# Tuning an antibody against a RelE/ParE family toxin

The target is a bacterial type II toxin-antitoxin system RelE/ParE family toxin: MKLVIVPPALAELQDAADHYALQGGIKLGADFVAEFERVANLLLTIPQLGSPAHGARRYFMSKFPYCVIYQVIPDEVRILAVAHQRRRPGYWRGRNTKI

The starting antibody Fv, with its heavy chain (HC) and light chain (LC) each numbered sequentially: VH: DVQLQESGPSLVKPSQTLSLTCSVTGDSSTINWWSWIRKFPGNRLEYMGFVLSNGTTLYNPSLKSRISITRDTSKNQYYLDLNSVTTEDTATYYCANWLLPYWGQGTLVTVSA VL: DIVLTQSPATLSVTPGNSVSLSCRASQSIGKRLHWYQQKSHESPRLLIKYATTRFSGIPSRFSGSGSGTDFTLSINSVETEDFGMYFCQQFNSDHVTFGGGTKLEIK

This is the structural model for those sequences.
């Protein structure tokens, strides 16, 4: 089982980490990245853990107002979005890639 | 795998600017926080500064008057300029991504007349 | 600045024995501390992140403990490949600092 982060999701992850580093110091940006990594590893272990959301699955980050939007395909967890909870649900539709 | 390689002169004269390049290659799947760290004779490590994914820099306060970290994202290169060097700036210079465990091999820069 | 004091400066050990390396912070840093190993002629290698979490691929004989101001890196049954320098690093402030290091050498 491998992890793939699609380019727009990677950009969202990077933007959020930068945002927290500038708002609360590099400790907070580092904490955000560590929480994302914890969630990503959890989803690699239990891919069905998230709830269905607009053709994908969603799992909330426990320490930050973000969720991870992902899909499960053979041998892969694919991260489609790292989405702030205030964003319109489903804005990430169309980011999935055919096998 | 991400690979980092420092390049630049191995000898710089006092009062000149030390300029180094970090070239980043390979597959990165996470945060682009790139930093410069140096190791002095006697094994003391000093964090010099880093650049965030958006290009914002954060510098070690003791170096803030002399240091510049810049980047060229189209080449995946990160640059260190350290102005007005003295022999006390002799060290092995590393580029690194400290959130991910990617460190370059290091390059020894000697500051000597 | 947050000062990290590592002790002992040098630690001599016979392979097969266990050791503990200390890092003390001048103020509370929570668990925002990483441990690195640097062998002769090599780049630093991340061992432990956030004081207690072993990095992927690091042998289980390495473990980290502590929070606040007192941190320990433990090496159970030291192997000959473990000799070298060990550094702690804090990132609780925007001015990242390192400890002075502990040299682990053969007795």
């Amino acid at each position: 089982m491998k992890l793939v982060i699609v380019p727009p999701a990677l950009a969202e992850l990077q933007d959020a980490a930068d945002h927290y580093a500038l708002q609360g110091g590099i400790k907070l940006g580092a904490d955000f990245v560590a929480e994302f990594e914890r969630v990503a590893n959890l989803l690699l272990t239990i891919p069905q853990l998230g709830s269905p959301a607009h053709g994908a699955r969603r799992y909330f980050m426990s320490k930050f107002p973000y969720c991870v939007i992902y899909q499960v395909i053979p041998d892969e967890v694919r991260i489609l979005a790292v989405a702030h909870q205030r964003r319109r649900p489903g804005y990430w539709r169309g980011r999935n890639t055919k096998i | 795998d991400v690979q980092l390689q420092e390049s630049g002169p191995s000898l710089v004269k006092p009062s000149q600017t030390l300029s180094l390049t970090c070239s980043v290659t390979g597959d990165s799947s996470t945060i682009n926080w790139w930093s410069w760290i140096r190791k002095f004779p006697g094994n003391r490590l000093e964090y010099m500064g880093f650049v965030l994914s958006n290009g914002t820099t954060l510098y070690n306060p003791s170096l803030k008057s002399r240091i510049s970290i810049t980047r060229d994202t189209s080449k995946n290169q990160y640059y260190l300029d350290l102005n007005s060097v003295t022999t006390e700036d002799t060290a092995t210079y590393y580029c690194a991504n400290w959130l991910l465990p990617y460190w370059g091999q290091g390059t020894l820069v000697t500051v000597s007349a | 600045d947050i000062v990290l004091t590592q002790s002992p400066a040098t630690l001599s050990v016979t392979p097969g024995n266990s050791v503990s390396l200390s890092c003390r912070a001048s103020q509370s840093i929570g668990k925002r501390l990483h441990w690195y190993q640097q062998k002769s002629h090599e780049s630093p290698r991340l061992l432990i992140k956030y004081a207690t979490t072993r990095f992927s691929g690091i042998p289980s004989r390495f473990s980290g403990s502590g929070s606040g101001t007192d941190f320990t890196l433990s090496i159970n049954s030291v192997e000959t490949e473990d000799f070298g320098m060990y550094f702690c690093q804090q990132f609780n402030s925007d001015h990242v600092t390192f400890g002075g290091g502990t040299k682990l050498e053969i007795k």

All structures and binding outcomes here were computed, not measured.

## Mutant 1: HC Trp33 and LC Lys49

With HC tryptophan 33 changed to asparagine and LC lysine 49 to histidine, predicted engagement of the target fell sharply. Trp33, in CDR-H1, had lain against target Ala17, Ala21 and Gly29 and hydrogen bonded to Asp18. Asparagine kept a bond to Asp18 but left those small residues, which suit a broad ring, and leaned on Gln14. In the framework, His49 touched target Glu37 without lysine's salt bridge. The antibody shifted its pose, and the starting design remained the parent.

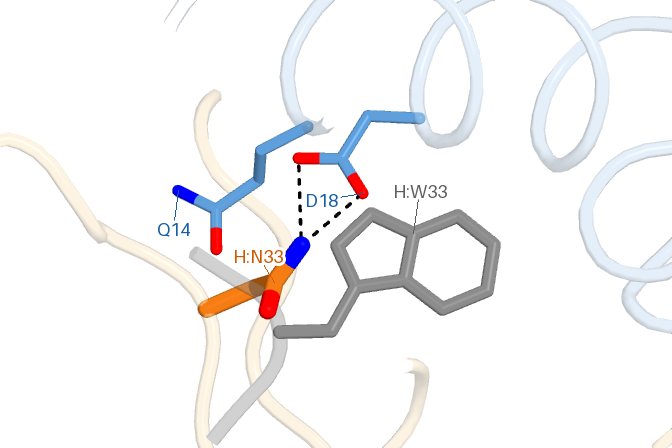
HC tryptophan 33 to asparagine by target Gln14 and Asp18, with the old binder laid onto the new pose (old side chain gray, new orange, target blue). In every panel, a dashed line is a polar contact in that particular model; a bond that most other predictions lack is treated as absent in the text.

## Mutant 2: LC Phe91

Changing LC phenylalanine 91 to leucine, in CDR-L3, was predicted to disfavor binding. The ring had rested on target Ala30, whereas leucine only grazed Ala30 and Lys27. HC Leu99 lost its contact with Ala30 too. Alanine protrudes so little that the binder probably needs a large side chain to reach it. Phe91 stayed.

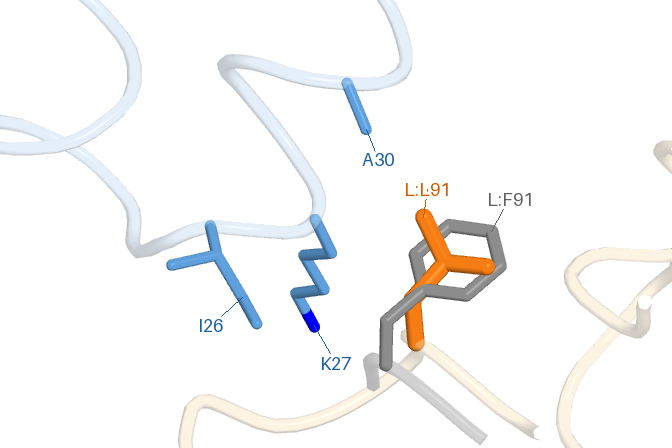
LC phenylalanine 91 to leucine, with target Ile26, Lys27 and Ala30.

## Mutant 3: LC Lys49 and Tyr50

The short version for LC lysine 49 to arginine plus LC tyrosine 50 to leucine: weaker predicted binding. Arginine preserved the salt bridge to target Glu37. Tyr50, in CDR-L2, had hydrogen bonded to the backbone of target Ala30 and Asp31 and to the Asp31 side chain, while packing on Ala34. Leucine has no hydroxyl and merely brushed Ala34, making it the likelier culprit. Neither change was kept.

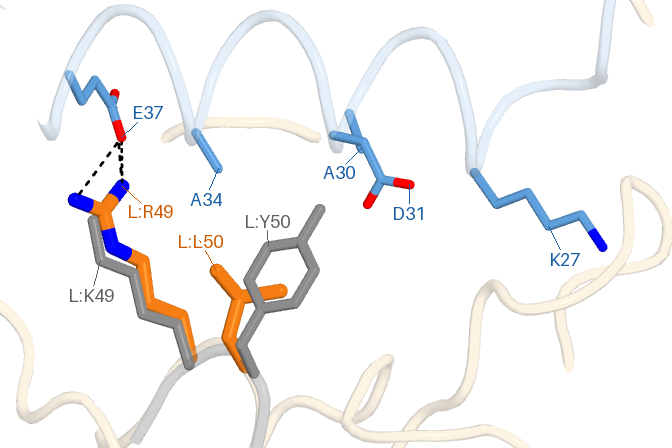
LC tyrosine 50 to leucine and lysine 49 to arginine, with target Ala30, Asp31, Ala34 and Glu37.

## Mutant 4: LC Tyr50 and Ser93

Carrying LC tyrosine 50 to isoleucine and LC serine 93 to asparagine, the antibody was modelled as a weaker binder than the parent. Isoleucine, like leucine, gave up tyrosine's hydrogen bonds and hardly reached target Ala34. In CDR-L3, Asn93 skimmed target Ile26 just as serine had. Suspicion again fell on the missing tyrosine, and the parent stood.

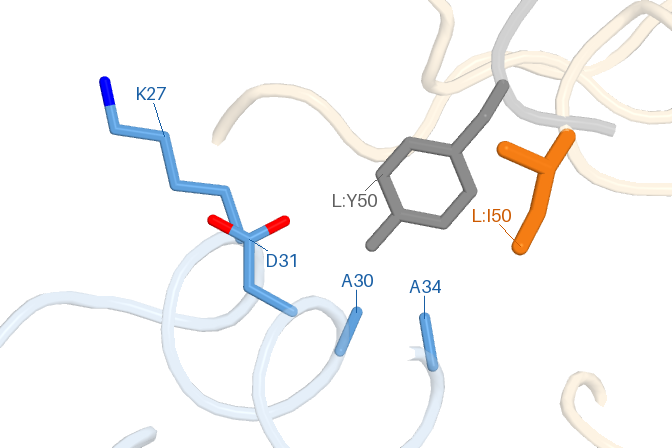
LC tyrosine 50 to isoleucine, with target Ala30, Asp31 and Ala34.

## Mutant 5: HC Ile31 and Leu52

Given HC isoleucine 31 to leucine and HC leucine 52 to valine, the model expected diminished binding. Leu31 covered the same target residues as isoleucine: Leu13, Gln14 and Val33. In CDR-H2, the shorter Val52 held on to target Asp18 and Leu22 but missed Ala21. Nearby, HC Asn54 lost its hold on Asp18, and a backbone bond to target Gln14 passed from HC Thr30 to Asn32. A loosened CDR-H2 may explain the result, and both changes were dropped.

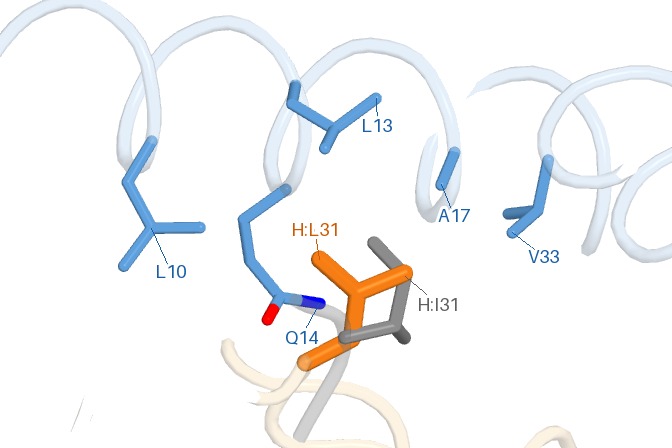
HC isoleucine 31 to leucine, with target Leu13, Gln14 and Val33.

## Mutant 6: HC Ser53 and Leu58

With HC serine 53 and HC leucine 58 both changed to tyrosine, predicted engagement strengthened. Both sit in CDR-H2. Tyr53 kept serine's packing on target Gln14 and its backbone bond to Asp18. Leu58 had only grazed target Ile26, but Tyr58 packed against it and hydrogen bonded to the backbone of Ala21, a good use of a long ring with a polar tip. HC Asn32 also took over from Thr30 at target Gln14, bonding through both backbone and side chain. The pair shared the credit, and this mutant became the parent.

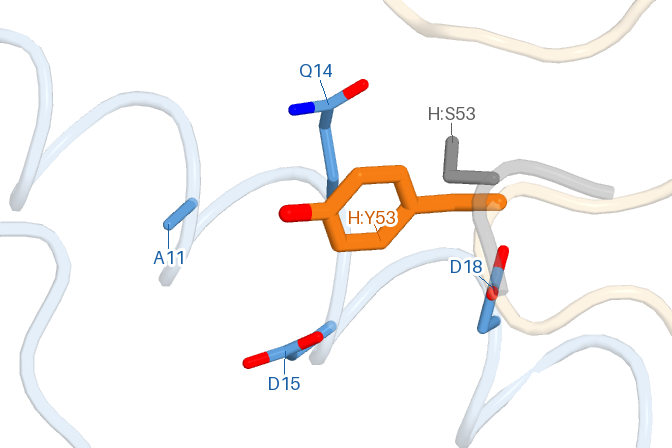
HC serine 53 to tyrosine, with target Gln14 and Asp18.

## Mutant 7: LC Arg32

Changing LC arginine 32 to serine, in CDR-L1, had a roughly neutral influence on predicted binding. Arginine had formed a salt bridge with target Asp31, but it also pressed against the like-charged Lys27. Serine gave up the bridge and scarcely met Lys27, while HC Leu52 slipped off target Ala21. Lost attraction and relieved repulsion may have cancelled out. The parent kept its arginine.

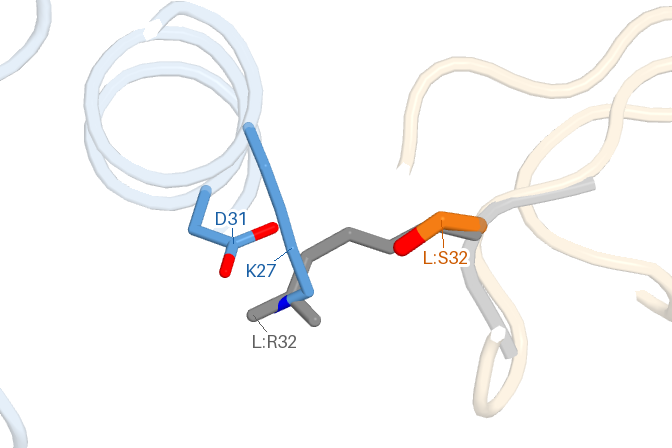
LC arginine 32 to serine, with target Lys27 and Asp31.

## Mutant 8: HC Leu52 and LC Ser93

For HC leucine 52 to phenylalanine with LC serine 93 to leucine, the forecast was much worse binding. Phe52 touched the same target residues as leucine (Asp18, Ala21 and Leu22), and Leu93 stayed at the fringe of Ile26. Elsewhere, HC Asn54 stopped packing on target Asp18, and LC Asp94 lost its bond to the Ile26 backbone. Extra bulk may have displaced these neighbors, though the contacts hardly explain so large a drop. The mutant was set aside.

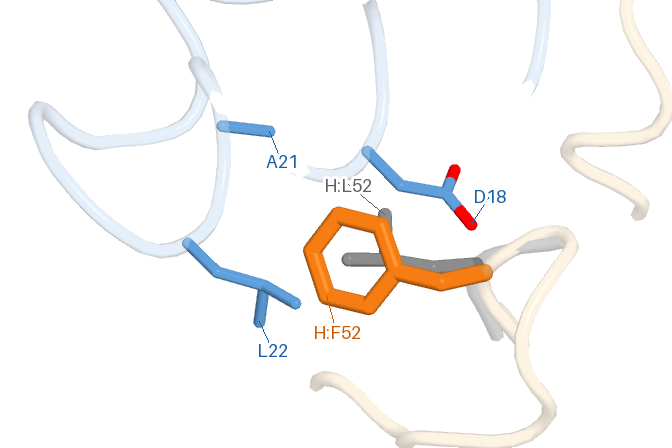
HC leucine 52 to phenylalanine, with target Asp18, Ala21 and Leu22.

## Mutant 9: LC Tyr50 and Ser93

Carrying LC tyrosine 50 to phenylalanine and LC serine 93 to proline, the antibody was predicted to be far weaker than the parent. The model could not place it on the target with confidence, so there were no new contacts to read. Phenylalanine lacks the hydroxyl for bonding to target Ala30 and Asp31, and proline could have distorted CDR-L3. Either might have been responsible, and neither was kept.

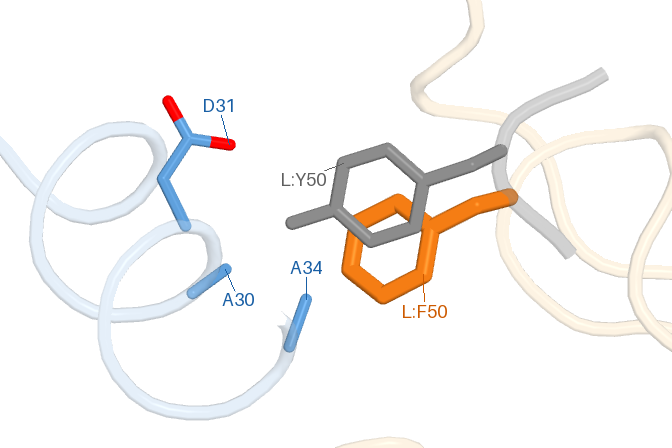
LC tyrosine 50 to phenylalanine, with target Ala30, Asp31 and Ala34.

## Mutant 10: LC Arg32

Given LC arginine 32 to histidine alone, the model expected improved binding. Histidine still packed on target Lys27 and replaced the Asp31 salt bridge with a hydrogen bond. Being mostly uncharged, it probably removed the repulsion from Lys27 while keeping contacts that serine had forfeited. HC Leu52 again slipped off target Ala21, but this mutant became the parent.

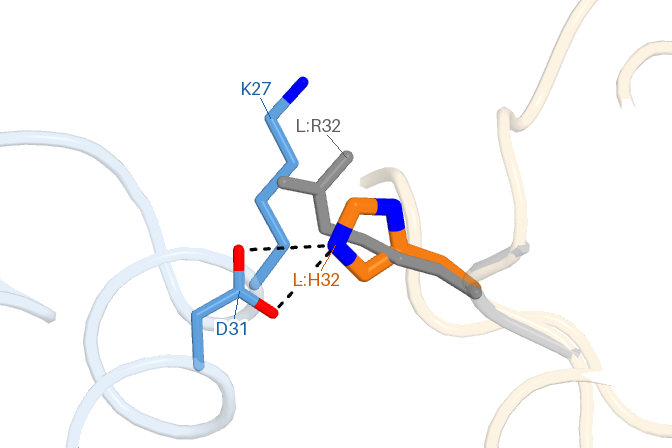
LC arginine 32 to histidine, with target Lys27 and Asp31.

## Mutant 11: HC Tyr53 and Tyr58

When HC tyrosine 53 went back to serine and HC tyrosine 58 back to leucine, predicted engagement waned. Ser53 maintained the contacts with target Gln14 and Asp18, but Leu58 could not bond to the Ala21 backbone. HC Asn32 lost its bonds to target Gln14, which returned to Thr30. The tyrosine pair evidently still helped alongside LC His32, so it stayed.

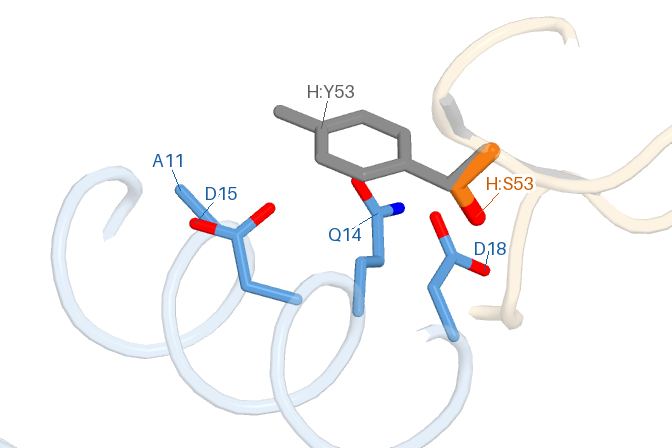
HC tyrosine 53 to serine, with target Gln14 and Asp18.

## Mutant 12: HC Tyr53 and Trp98

Changing HC tyrosine 53 to serine together with HC tryptophan 98 to tyrosine strongly disfavored binding in the model. The antibody moved to a different pose. Position 53 left target Gln14 and Asp18 for a backbone bond to Glu37, while position 98, in CDR-H3, left Ile26 for Gln14. HC Ile31 came off target Val33, and Asn32 lost its bonds to Gln14. Shrinking two aromatic residues at once may have unseated the interface. The parent was unchanged.

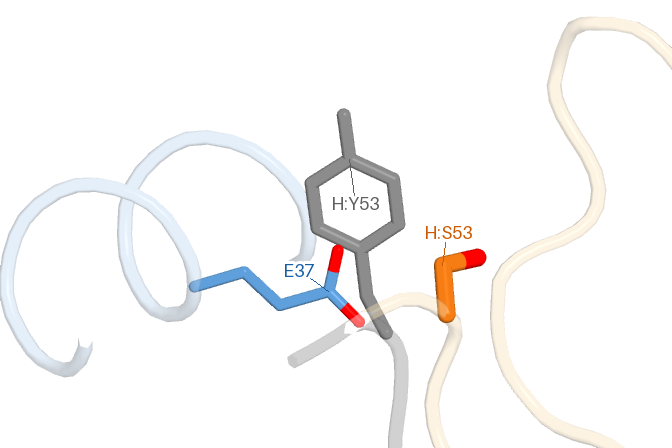
HC tyrosine 53 to serine by target Glu37, with the old binder laid onto the new pose.

## Mutant 13: HC Trp98

The short version for HC tryptophan 98 to tyrosine by itself: little change in predicted binding. Tyrosine packed on target Ile26 as tryptophan had, so either ring seemed adequate for this hydrophobic spot. The previous drop therefore probably came from Ser53 or from the combination. Trp98 was retained.

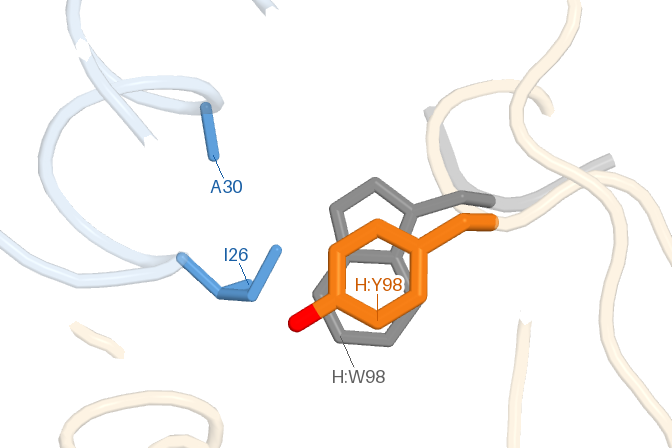
HC tryptophan 98 to tyrosine, with target Ile26 and Ala30.

## Mutant 14: HC Tyr53 and LC His32

Carrying HC tyrosine 53 to glycine and LC histidine 32 to tyrosine, the antibody was expected to bind more weakly than the parent. Gly53 kept the backbone bond to target Asp18 but had no side chain to lay on Gln14. HC Asn32 lost its side-chain bond to Gln14, and Ile31 left target Val33. LC Tyr32 reproduced histidine's contacts and added packing on target Asp31, which made glycine the more plausible cause. Both were discarded.

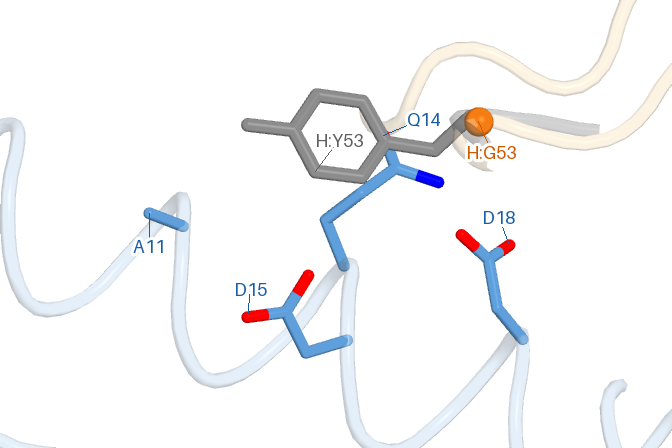
HC tyrosine 53 to glycine, with target Gln14 and Asp18.

## Mutant 15: HC Pro101

Given HC proline 101 to tyrosine, the model anticipated reduced binding. This CDR-H3 proline had made no steady contact with the target, and tyrosine only brushed Glu37. The contacts did not explain the loss, though proline may have helped hold the loop in shape. It stayed.

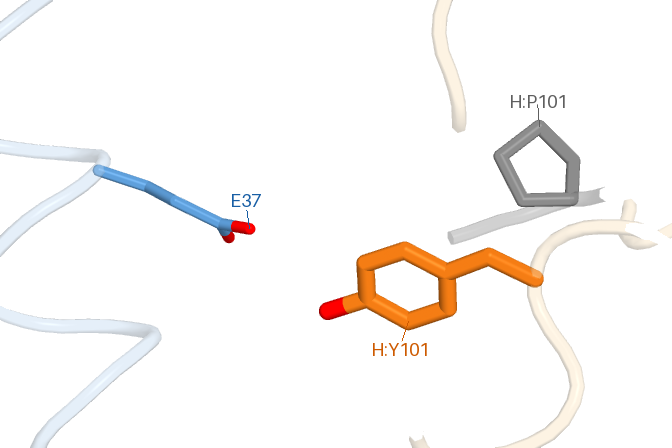
HC proline 101 to tyrosine, with target Glu37.

## Mutant 16: HC Ser29 and Phe50

With HC serine 29 changed to asparagine and HC phenylalanine 50 to leucine, computed engagement rose. In CDR-H1, position 29 traded a glancing contact with target Leu10 for equally faint ones with Leu3 and Ile5, on a strand. In CDR-H2, Leu50 packed on target Ile26 as phenylalanine had, and LC Tyr50 gained packing on target Asp31. A smaller hydrophobic residue may have let the interface settle, but the contacts offered little explanation and neither change was tested alone. Both entered the parent.

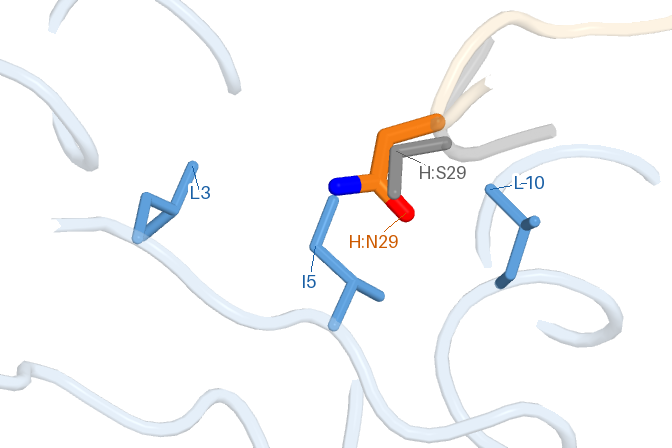
HC serine 29 to asparagine, with target Leu3, Ile5 and Leu10.

## Mutant 17: HC Leu52 and LC His32

Changing HC leucine 52 to asparagine and LC histidine 32 to aspartate was predicted to disfavor binding. Asp32 gained a salt bridge with target Lys27 but sat near the like-charged Asp31, the mirror image of arginine's problem. Asn52 still packed on target Asp18, while HC Thr56 lost Leu22 and LC Tyr50 lost its packing on Asp31. New contacts from HC Tyr58 to target Ala21 and LC Asp94 to Gly25 apparently did not compensate. The parent was retained.

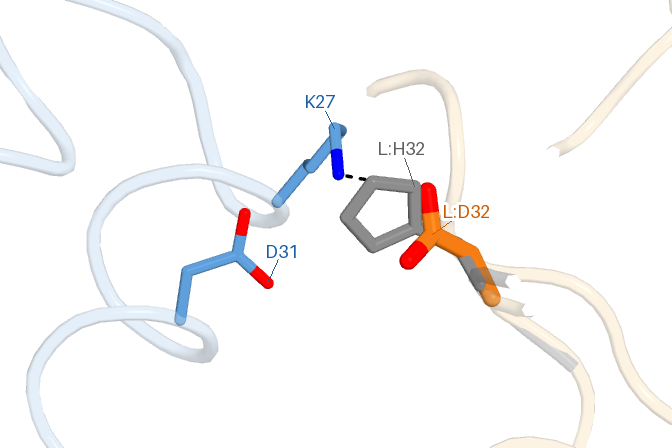
LC histidine 32 to aspartate, with target Lys27 and Asp31.

## The final design and what the target wants

Mutant 16 was the best design, with a confidently modelled interface and far better predicted binding than the start. It carried HC serine 29 to asparagine, phenylalanine 50 to leucine, serine 53 to tyrosine and leucine 58 to tyrosine, plus LC arginine 32 to histidine.

Its sequence: VH: DVQLQESGPSLVKPSQTLSLTCSVTGDSNTINWWSWIRKFPGNRLEYMGLVLYNGTTYYNPSLKSRISITRDTSKNQYYLDLNSVTTEDTATYYCANWLLPYWGQGTLVTVSA VL: DIVLTQSPATLSVTPGNSVSLSCRASQSIGKHLHWYQQKSHESPRLLIKYATTRFSGIPSRFSGSGSGTDFTLSINSVETEDFGMYFCQQFNSDHVTFGGGTKLEIK

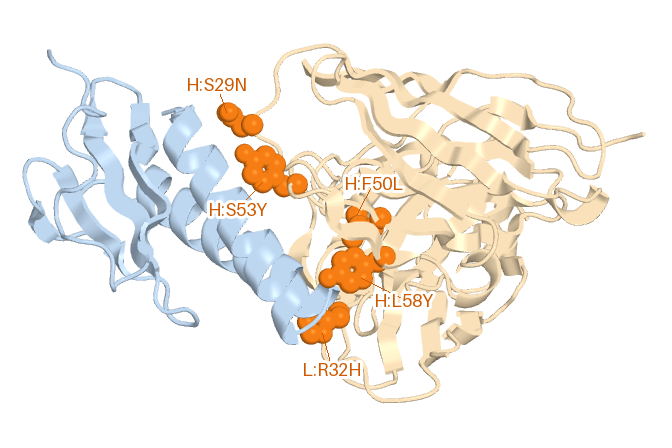
The final complex, with the target pale blue, the binder pale orange and the side chains that differ from the start as orange spheres.

The predictions favor a binder that covers the target's alanine-rich helices with rings and hydrogen bonds to their polar residues. On the HC, that means Trp33 over target Ala17, Ala21 and Gly29, hydrophobic Ile31 against Leu13 and Val33, and polar Asn32 and Asn54 at Gln14 and Asp18. They favor tyrosines at HC 53 and 58 as a pair, with leucine at 52. Target Ile26 takes hydrophobic cover from HC Leu50, Tyr58 and either tryptophan or tyrosine at 98, while LC Asp94 bonds to its backbone.

On the LC, the predictions favor the Phe91 ring on target Ala30, the Tyr50 hydroxyl at Ala30 and Asp31, and a positive residue at 49 facing Glu37. Between the target's oppositely charged Lys27 and Asp31, they prefer a mostly neutral hydrogen bonder, LC His32.

They argue against a full charge at LC 32, leucine at LC 91 and tyrosine in place of HC Pro101. Every mutant that replaced HC Trp33, Leu52 or Tyr53, or LC Tyr50, was also predicted to bind worse, though always with a second change alongside.